Mutating a minibinder against ferrous iron transport protein A

A phenylalanine on a loop, right next to a leucine, was the most distinctive residue of this site on ferrous iron transport protein A from Robiginitomaculaceae. Beside that greasy loop lay a largely nonpolar stretch of strands, with a lysine, an arginine and a glutamate nearby.

Target sequence: MTLRDLQKGCTARVTGFHYDDDELETRLREIGFAEGDEVELMHVGLFGQNPITVKLNGALIAMRKNEAGVVIIENPIT

Starting minibinder, 74 residues: SPSPEEIFERNPELLKDAYYLEKAWLKREDPDLEETLEIVNAGIKVAKKLGMKELAKKLESLKKKVEEKIKKQQ

A model of the two together, with the target as the first chain:
Amino acid sequence: MTLRDLQKGCTARVTGFHYDDDELETRLREIGFAEGDEVELMHVGLFGQNPITVKLNGALIAMRKNEAGVVIIENPIT
Amino acid sequence: SPSPEEIFERNPELLKDAYYLEKAWLKREDPDLEETLEIVNAGIKVAKKLGMKELAKKLESLKKKVEEKIKKQQ
Repeated sequence: MTLRDLQKGCTARVTGFHYDDDELETRLREIGFAEGDEVELMHVGLFGQNPITVKLNGALIAMRKNEAGVVIIENPIT
Repeated sequence: SPSPEEIFERNPELLKDAYYLEKAWLKREDPDLEETLEIVNAGIKVAKKLGMKELAKKLESLKKKVEEKIKKQQ
């Protein structure tokens, strides 16, 4: 399950990333994603690339669809 | 695909979400400033048409920040 699959208003825990050798994982870690962190899906965009916002460590982060698909999550709660 | 303006006209409750989403994009190192400007311009137009004065002012402020960032890249 990835962050792309999380429903609006739900919280989940980051457990890893799909692409270990990809520059994308590096950028996501620089943004602040780490295993064990909780992430909440806040907003879902209706335009083009289906952008989302997530709450991570008290900050609101805009994400692209392809970025959300790299973040592995578990234990979603309503 | 419907334009941002058409979507906002049919779903005016989405204007606030768009404001927060595009504001969050400006904090990224790699935003698509032209796409943000298109969305914000559409949002301003519809917010004004519907009499949403406070949201229109917020979107206009965001537009100025987007335009400043575009100008610095030139």

In the starting model, binder residues P4, I7 and F8 of helix 1 and I39 of helix 3 gathered around the target's F47. Helix 2 ran across the strands, and R28 and D30 in the following loop paired with the target's E67 and R64.

All structures were predicted, and each effect came from comparing computed interfaces, with nothing measured. Every step was made on the best design so far, called the working design here, and compared with it.

Step 1 combined Y20L, A24L and E35S, and the variant ranked lower. In helix 2, A24 had rested against the target's A62 and Y20 had grazed its H43 and L60, while E35 in helix 3 only just reached its Q49. The variant could not be placed reliably. Leucine may have been too bulky at position 24, but the three mutations were never separated.

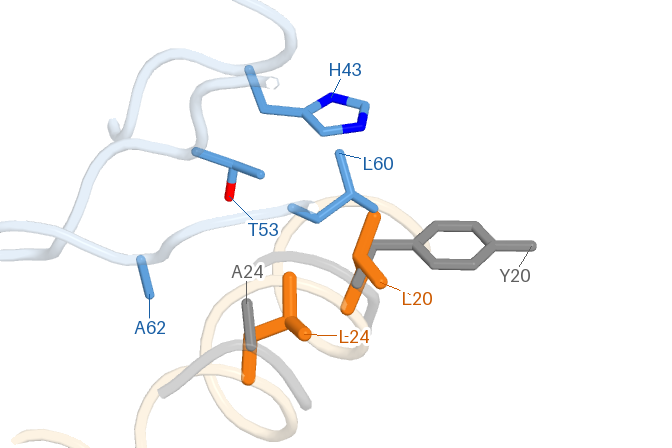
A24L and Y20L near target H43, T53, L60 and A62, with old side chains in gray, new ones in orange and target residues in blue. Each close-up shows one of several predicted models, with close polar atoms joined by dashes; the text follows the consensus of the predictions, so the two can differ.

Step 2, P4A, left the prediction about the same and was not kept. Proline and alanine both lay against the target's F47, so this helix 1 contact apparently did not need the proline ring.

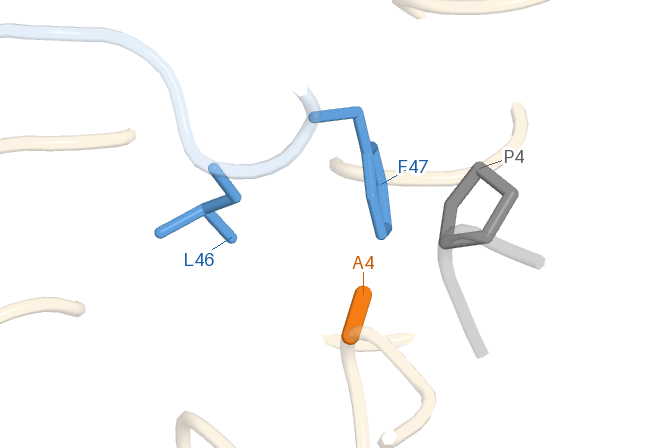
P4A beside target L46 and F47.

Step 3 brought in F8L, K16E and L21V, giving a far better predicted binder that became the working design. In helix 2, L21 had touched the target's P51 and T53; valine kept both and added H43 and V44. Binder position 8 switched from the target's F47 to L46, while position 16 had no lasting contact in either form.

Elsewhere, the binder's D17 gained a hydrogen bond to the backbone of target V44, and its Y20 and R28 settled against target L60 and A62, respectively. Binder I39 left target F47, and binder D30 lost its backbone hydrogen bond to target R64. The shorter valine may have let helix 2 sit closer to the strands, though no single mutation can be credited.

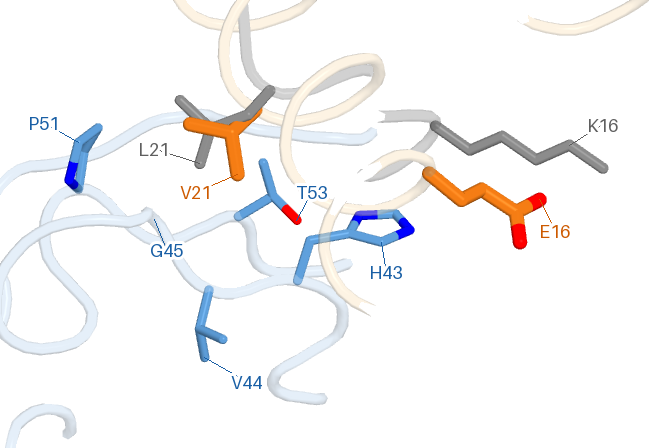
L21V and K16E, with target H43, V44, G45, P51 and T53.

With P31A in step 4, the modelled interaction got stronger, and the mutation was carried forward. Neither residue at this binder loop position made steady contact with the target, and the only change was that binder R28 stopped packing against target A62. Removing proline might have relaxed the loop, but the contacts did not explain the gain.

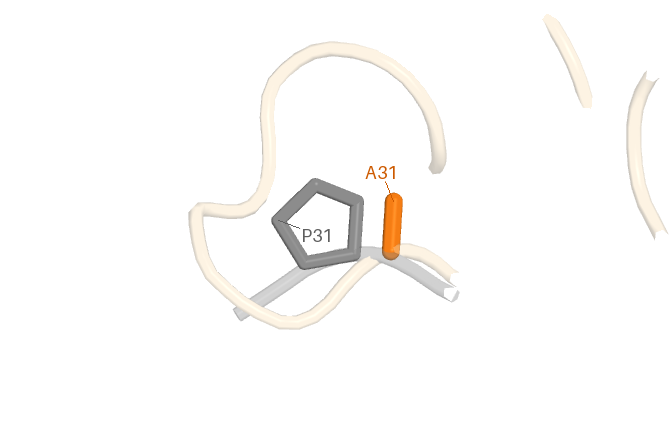
P31A, with no target residue near enough to draw.

Step 5 tried L14D, D17Y and A24W together and came out far behind in the prediction. These helix 2 positions had held the target's L46, its K8, H43 and V44, and its A62, respectively. The binder now docked differently: D14 formed a salt bridge with target R27, Y17 lay against target L24, R27, L28 and E67, and W24 met target H18 and V70. A charge at a greasy contact and two large rings probably made the helix a poor match for its original site.

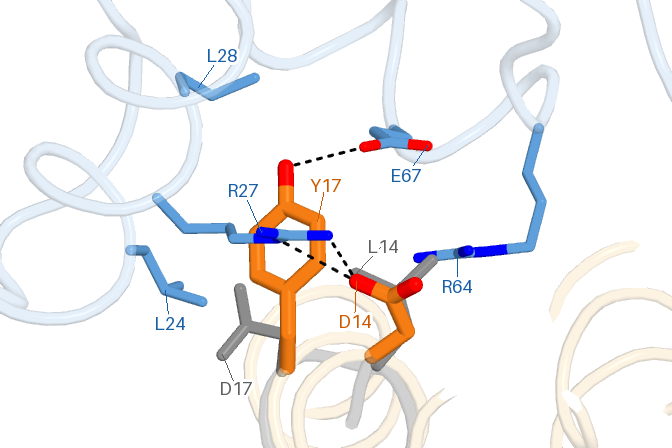
D17Y and L14D, with the old binder laid onto the new pose, near target L24, R27, L28, R64 and E67.

S61E, in step 6, made no real difference to the ranking and was dropped. Neither serine nor glutamate engaged the target from this spot on helix 4.

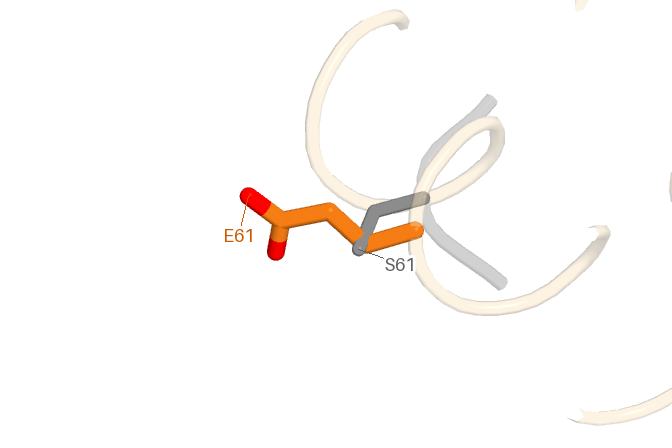
S61E, with no target residue within drawing range.

In step 7, V21E was predicted to weaken binding greatly. Valine had nestled among the target's H43, V44, G45 and P51, and with glutamate no dependable binding mode emerged. Burying a carboxylate without a positive partner is costly, which was the likely problem.

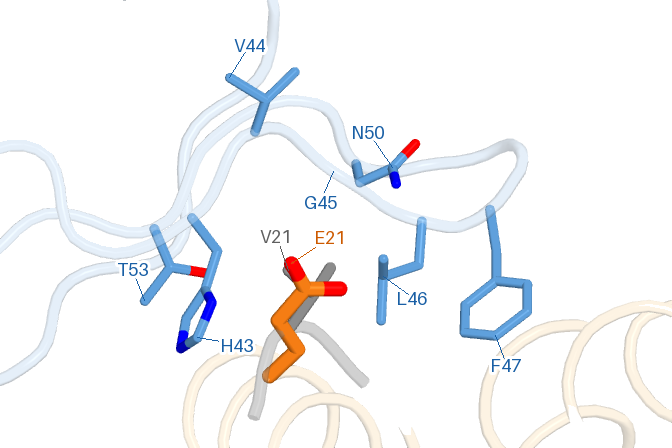
V21E among target H43, V44, G45, L46, F47, N50 and T53.

Step 8 joined P2Y, I7F and V21Q, and the result ranked far lower. Near the binder's N terminus, P2 had skimmed the target's F47 and I7 had leaned on its L46 and F47, while V21 filled the spot between target V44 and P51. The variant's placement was uncertain. A long polar side chain at position 21 would fit the lesson of V21E, but either new aromatic ring could have contributed.

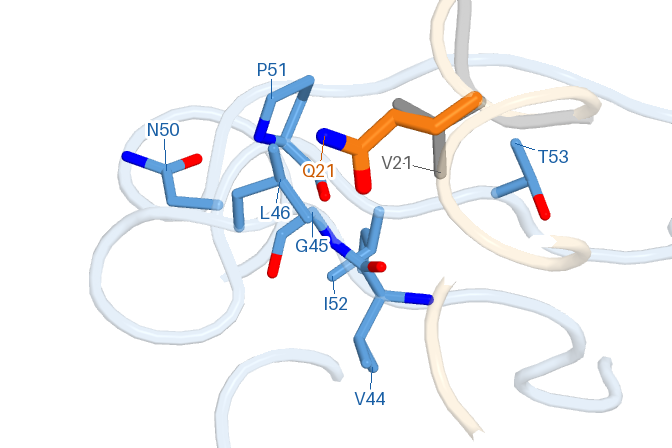
V21Q, with the variant laid onto the earlier design's pose, near target V44, G45, L46, P51 and T53.

D17W in step 9 produced a much poorer predicted binder. Aspartate had made a salt bridge to the target's K8, touched its H43 and accepted a hydrogen bond from its V44 backbone. Tryptophan offered only packing, against target M42, H43 and L60. The binder's Y20 and V21 both lost target H43, and V21 also lost V44. Binder D30 regained its backbone hydrogen bond to target R64, but that evidently did not make up for the losses.

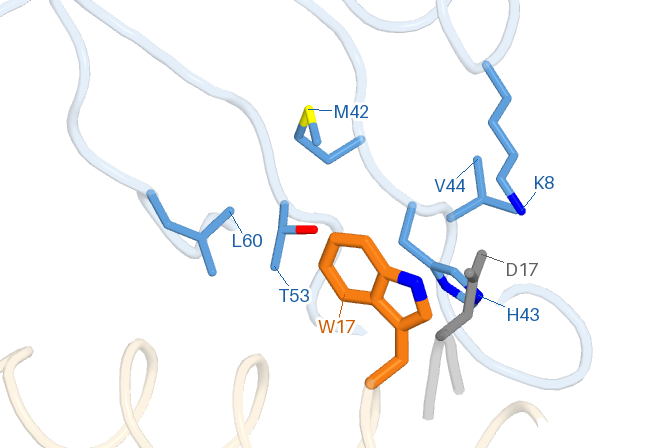
D17W with target K8, M42, H43, V44, T53 and L60.

Step 10, E68A, ranked level with the working design, which stayed as it was. This helix 4 position had no persistent target contact before or after.

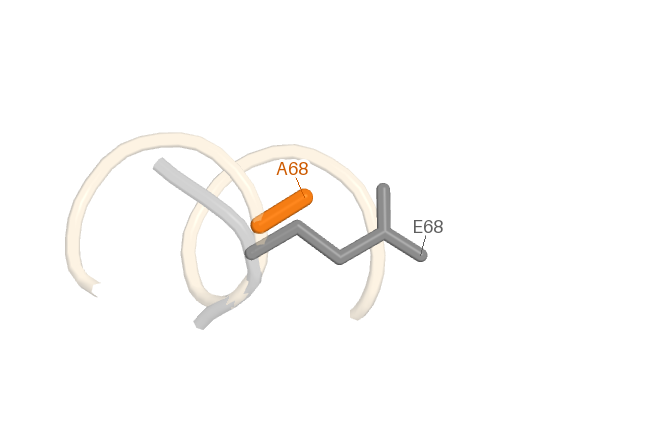
E68A, with no target residue close enough to show.

Step 11 introduced R28P, and the modelled interaction got much weaker. From the loop after helix 2, arginine had hydrogen-bonded to the backbone of the target's A62 and formed a salt bridge with its E67. Proline can do neither and also restricts the backbone, which may be why the prediction found no convincing complex.

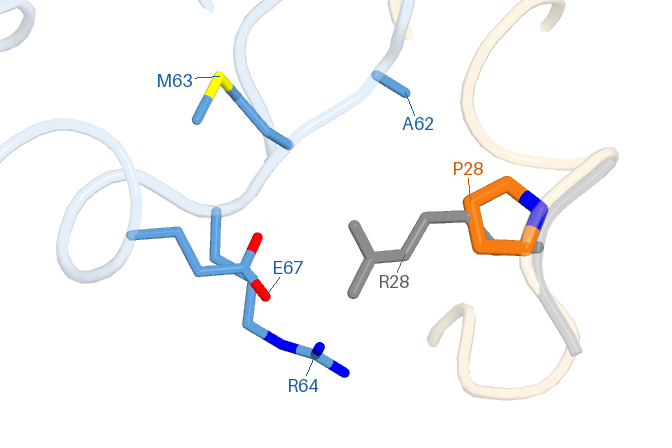
R28P next to target A62, M63, R64 and E67.

L8M, in step 12, came out about even and was not adopted. Methionine touched the target's L46 as leucine had, while on helix 2 the binder's A18 gained a contact with L46 and its L14 lost one. A flexible nonpolar side chain of similar size seemed to serve equally well.

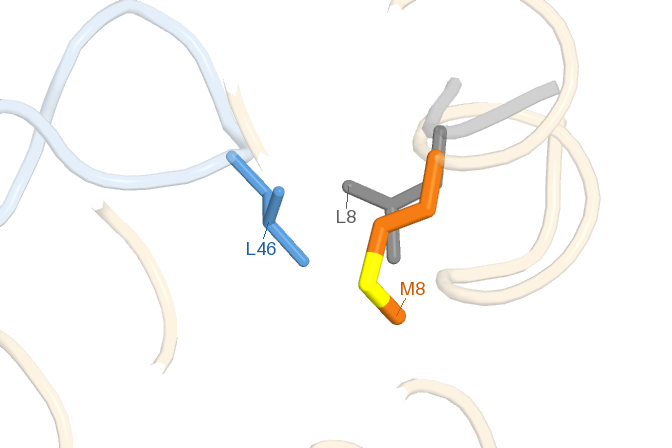
L8M beside target L46.

Step 13 made L8V, which fell far behind in the prediction. Valine still reached the target's L46, and the binder's A18 again replaced its L14 there, but this time binder I39 lost L46 as well. A short, beta-branched residue may have supported this hydrophobic cluster less well than leucine or methionine.

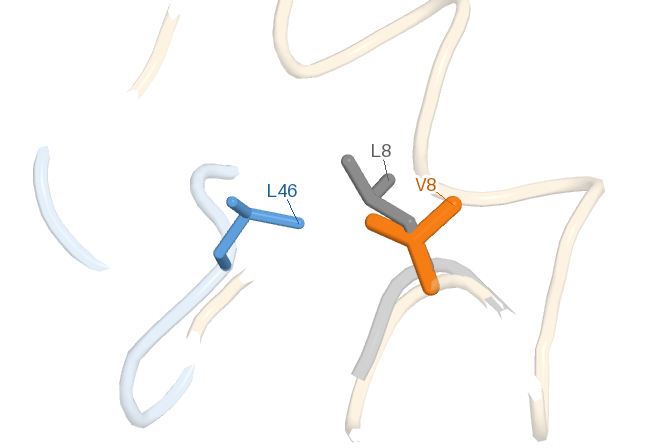
L8V beside target L46.

In step 14, W25M was predicted to strengthen binding, and it joined the working design. Tryptophan, late in helix 2, had spread over the target's P51, A62, M63 and R64. Methionine touched only P51 and A62, and the binder's D30 recovered its backbone hydrogen bond to target R64. Removing the bulky ring plausibly gave that arginine room to meet the binder loop, a gain that outweighed the lost packing.

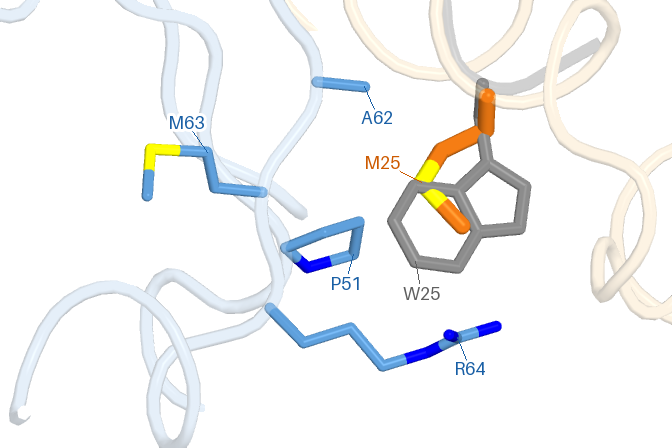
W25M with target P51, A62, M63 and R64.

D17M followed in step 15 and ranked far lower. Methionine lay against the target's H43 and L46 but could not reproduce the salt bridge to its K8 or the hydrogen bond to its V44. Binder I7 also lost target L46, and binder V21 lost target V44. Together with D17W, this suggested that nonpolar contact was no substitute for the aspartate's polar bonds.

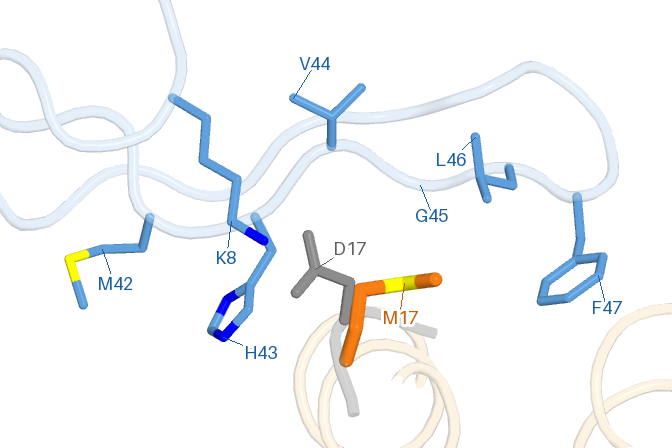
D17M near target K8, M42, H43, V44 and L46.

Step 16, D30E, gave a far poorer predicted binder. Like aspartate, glutamate in this loop made a backbone hydrogen bond and a salt bridge to the target's R64 and sat near its negatively charged E67. Binder R28 even added packing against target A62. The extra methylene may have strained the geometry, but the contacts themselves did not account for so large a drop.

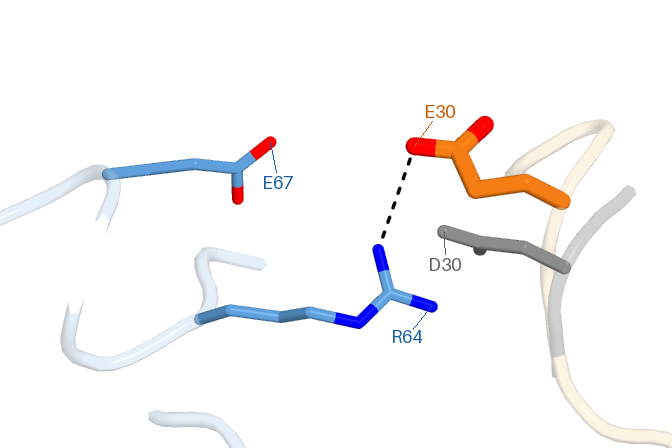
D30E with target R64 and E67.

Step 17 repeated E68A, now on the design carrying M25, and the prediction was again essentially unchanged. The position still made no steady contact with the target, and glutamate was retained.

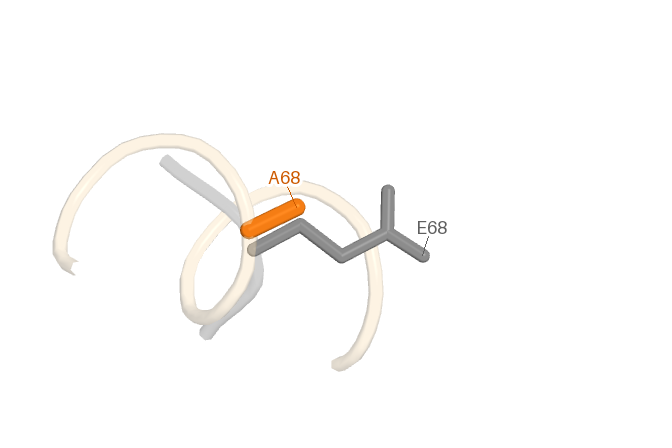
E68A, with no target residue near enough to appear.

With R28G in step 18, the variant came out behind in the prediction. Glycine gave up the arginine's bonds to the target's A62 and E67, and the binder's D30 also lost its salt bridge to target R64. The drop was smaller than with proline, perhaps because glycine removed the side chain without locking the loop's backbone.

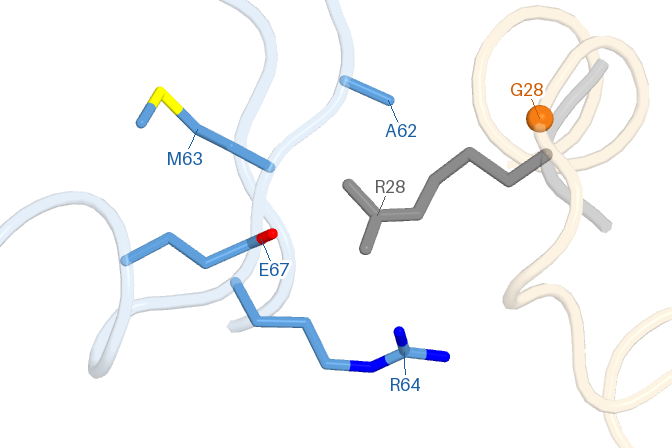
R28G next to target A62, M63, R64 and E67.

Step 19 combined L8M, R28W and D30T and was predicted to weaken binding sharply. The old residues had contacted the target's L46, A62, R64 and E67, whereas the variant had no trustworthy docked position. Since L8M alone had been neutral on an earlier working design, the loss of both charged loop residues was the likelier cause.

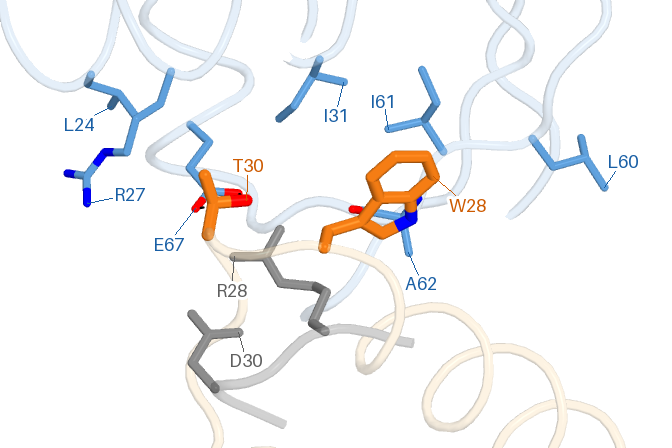
R28W and D30T, with target L24, R27, I31, L60, I61, A62 and E67.

The best design overall was the one from step 14, carrying F8L, K16E, L21V, W25M and P31A. It ranked far higher than the starting design, and its interface was predicted with confidence.

Final sequence: SPSPEEILERNPELLEDAYYVEKAMLKREDADLEETLEIVNAGIKVAKKLGMKELAKKLESLKKKVEEKIKKQQ

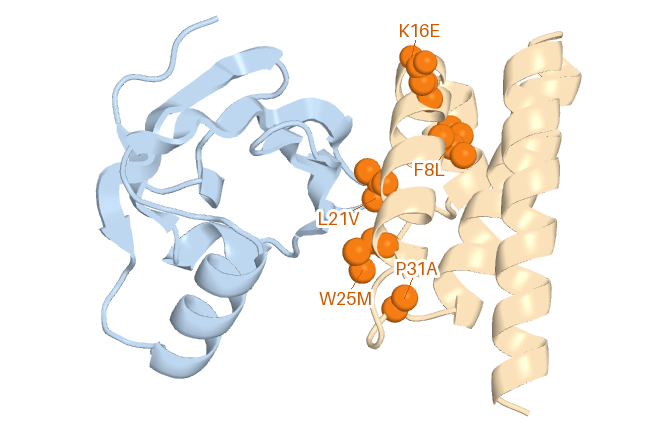
The whole final complex, with the target in pale blue, the binder in pale orange and side chains that differ from the start as orange spheres.

For this target, the predictions favor a compact nonpolar center with polar anchors on either side. In the center, they favor valine at binder position 21 against the target's H43, V44, G45 and P51, and methionine over tryptophan at position 25 against its P51 and A62. Alanine at binder position 24 also faces target A62; larger residues there ranked lower, though they were only tested alongside other mutations. The target's L46 and F47 are covered by nonpolar side chains at binder positions 4, 7, 8, 14 and 39, with leucine or methionine preferred to valine at 8.

The favored anchors are aspartate at binder position 17, for the target's K8 and V44 backbone; arginine at 28, for its A62 backbone and E67; and aspartate at 30, for its R64, with alanine preferred to proline at binder position 31. The predictions argue against putting a charge, and probably any long polar side chain, at 21, trading the aspartate at 17 for hydrophobic bulk, removing the arginine at 28, or lengthening the aspartate at 30 by even one carbon.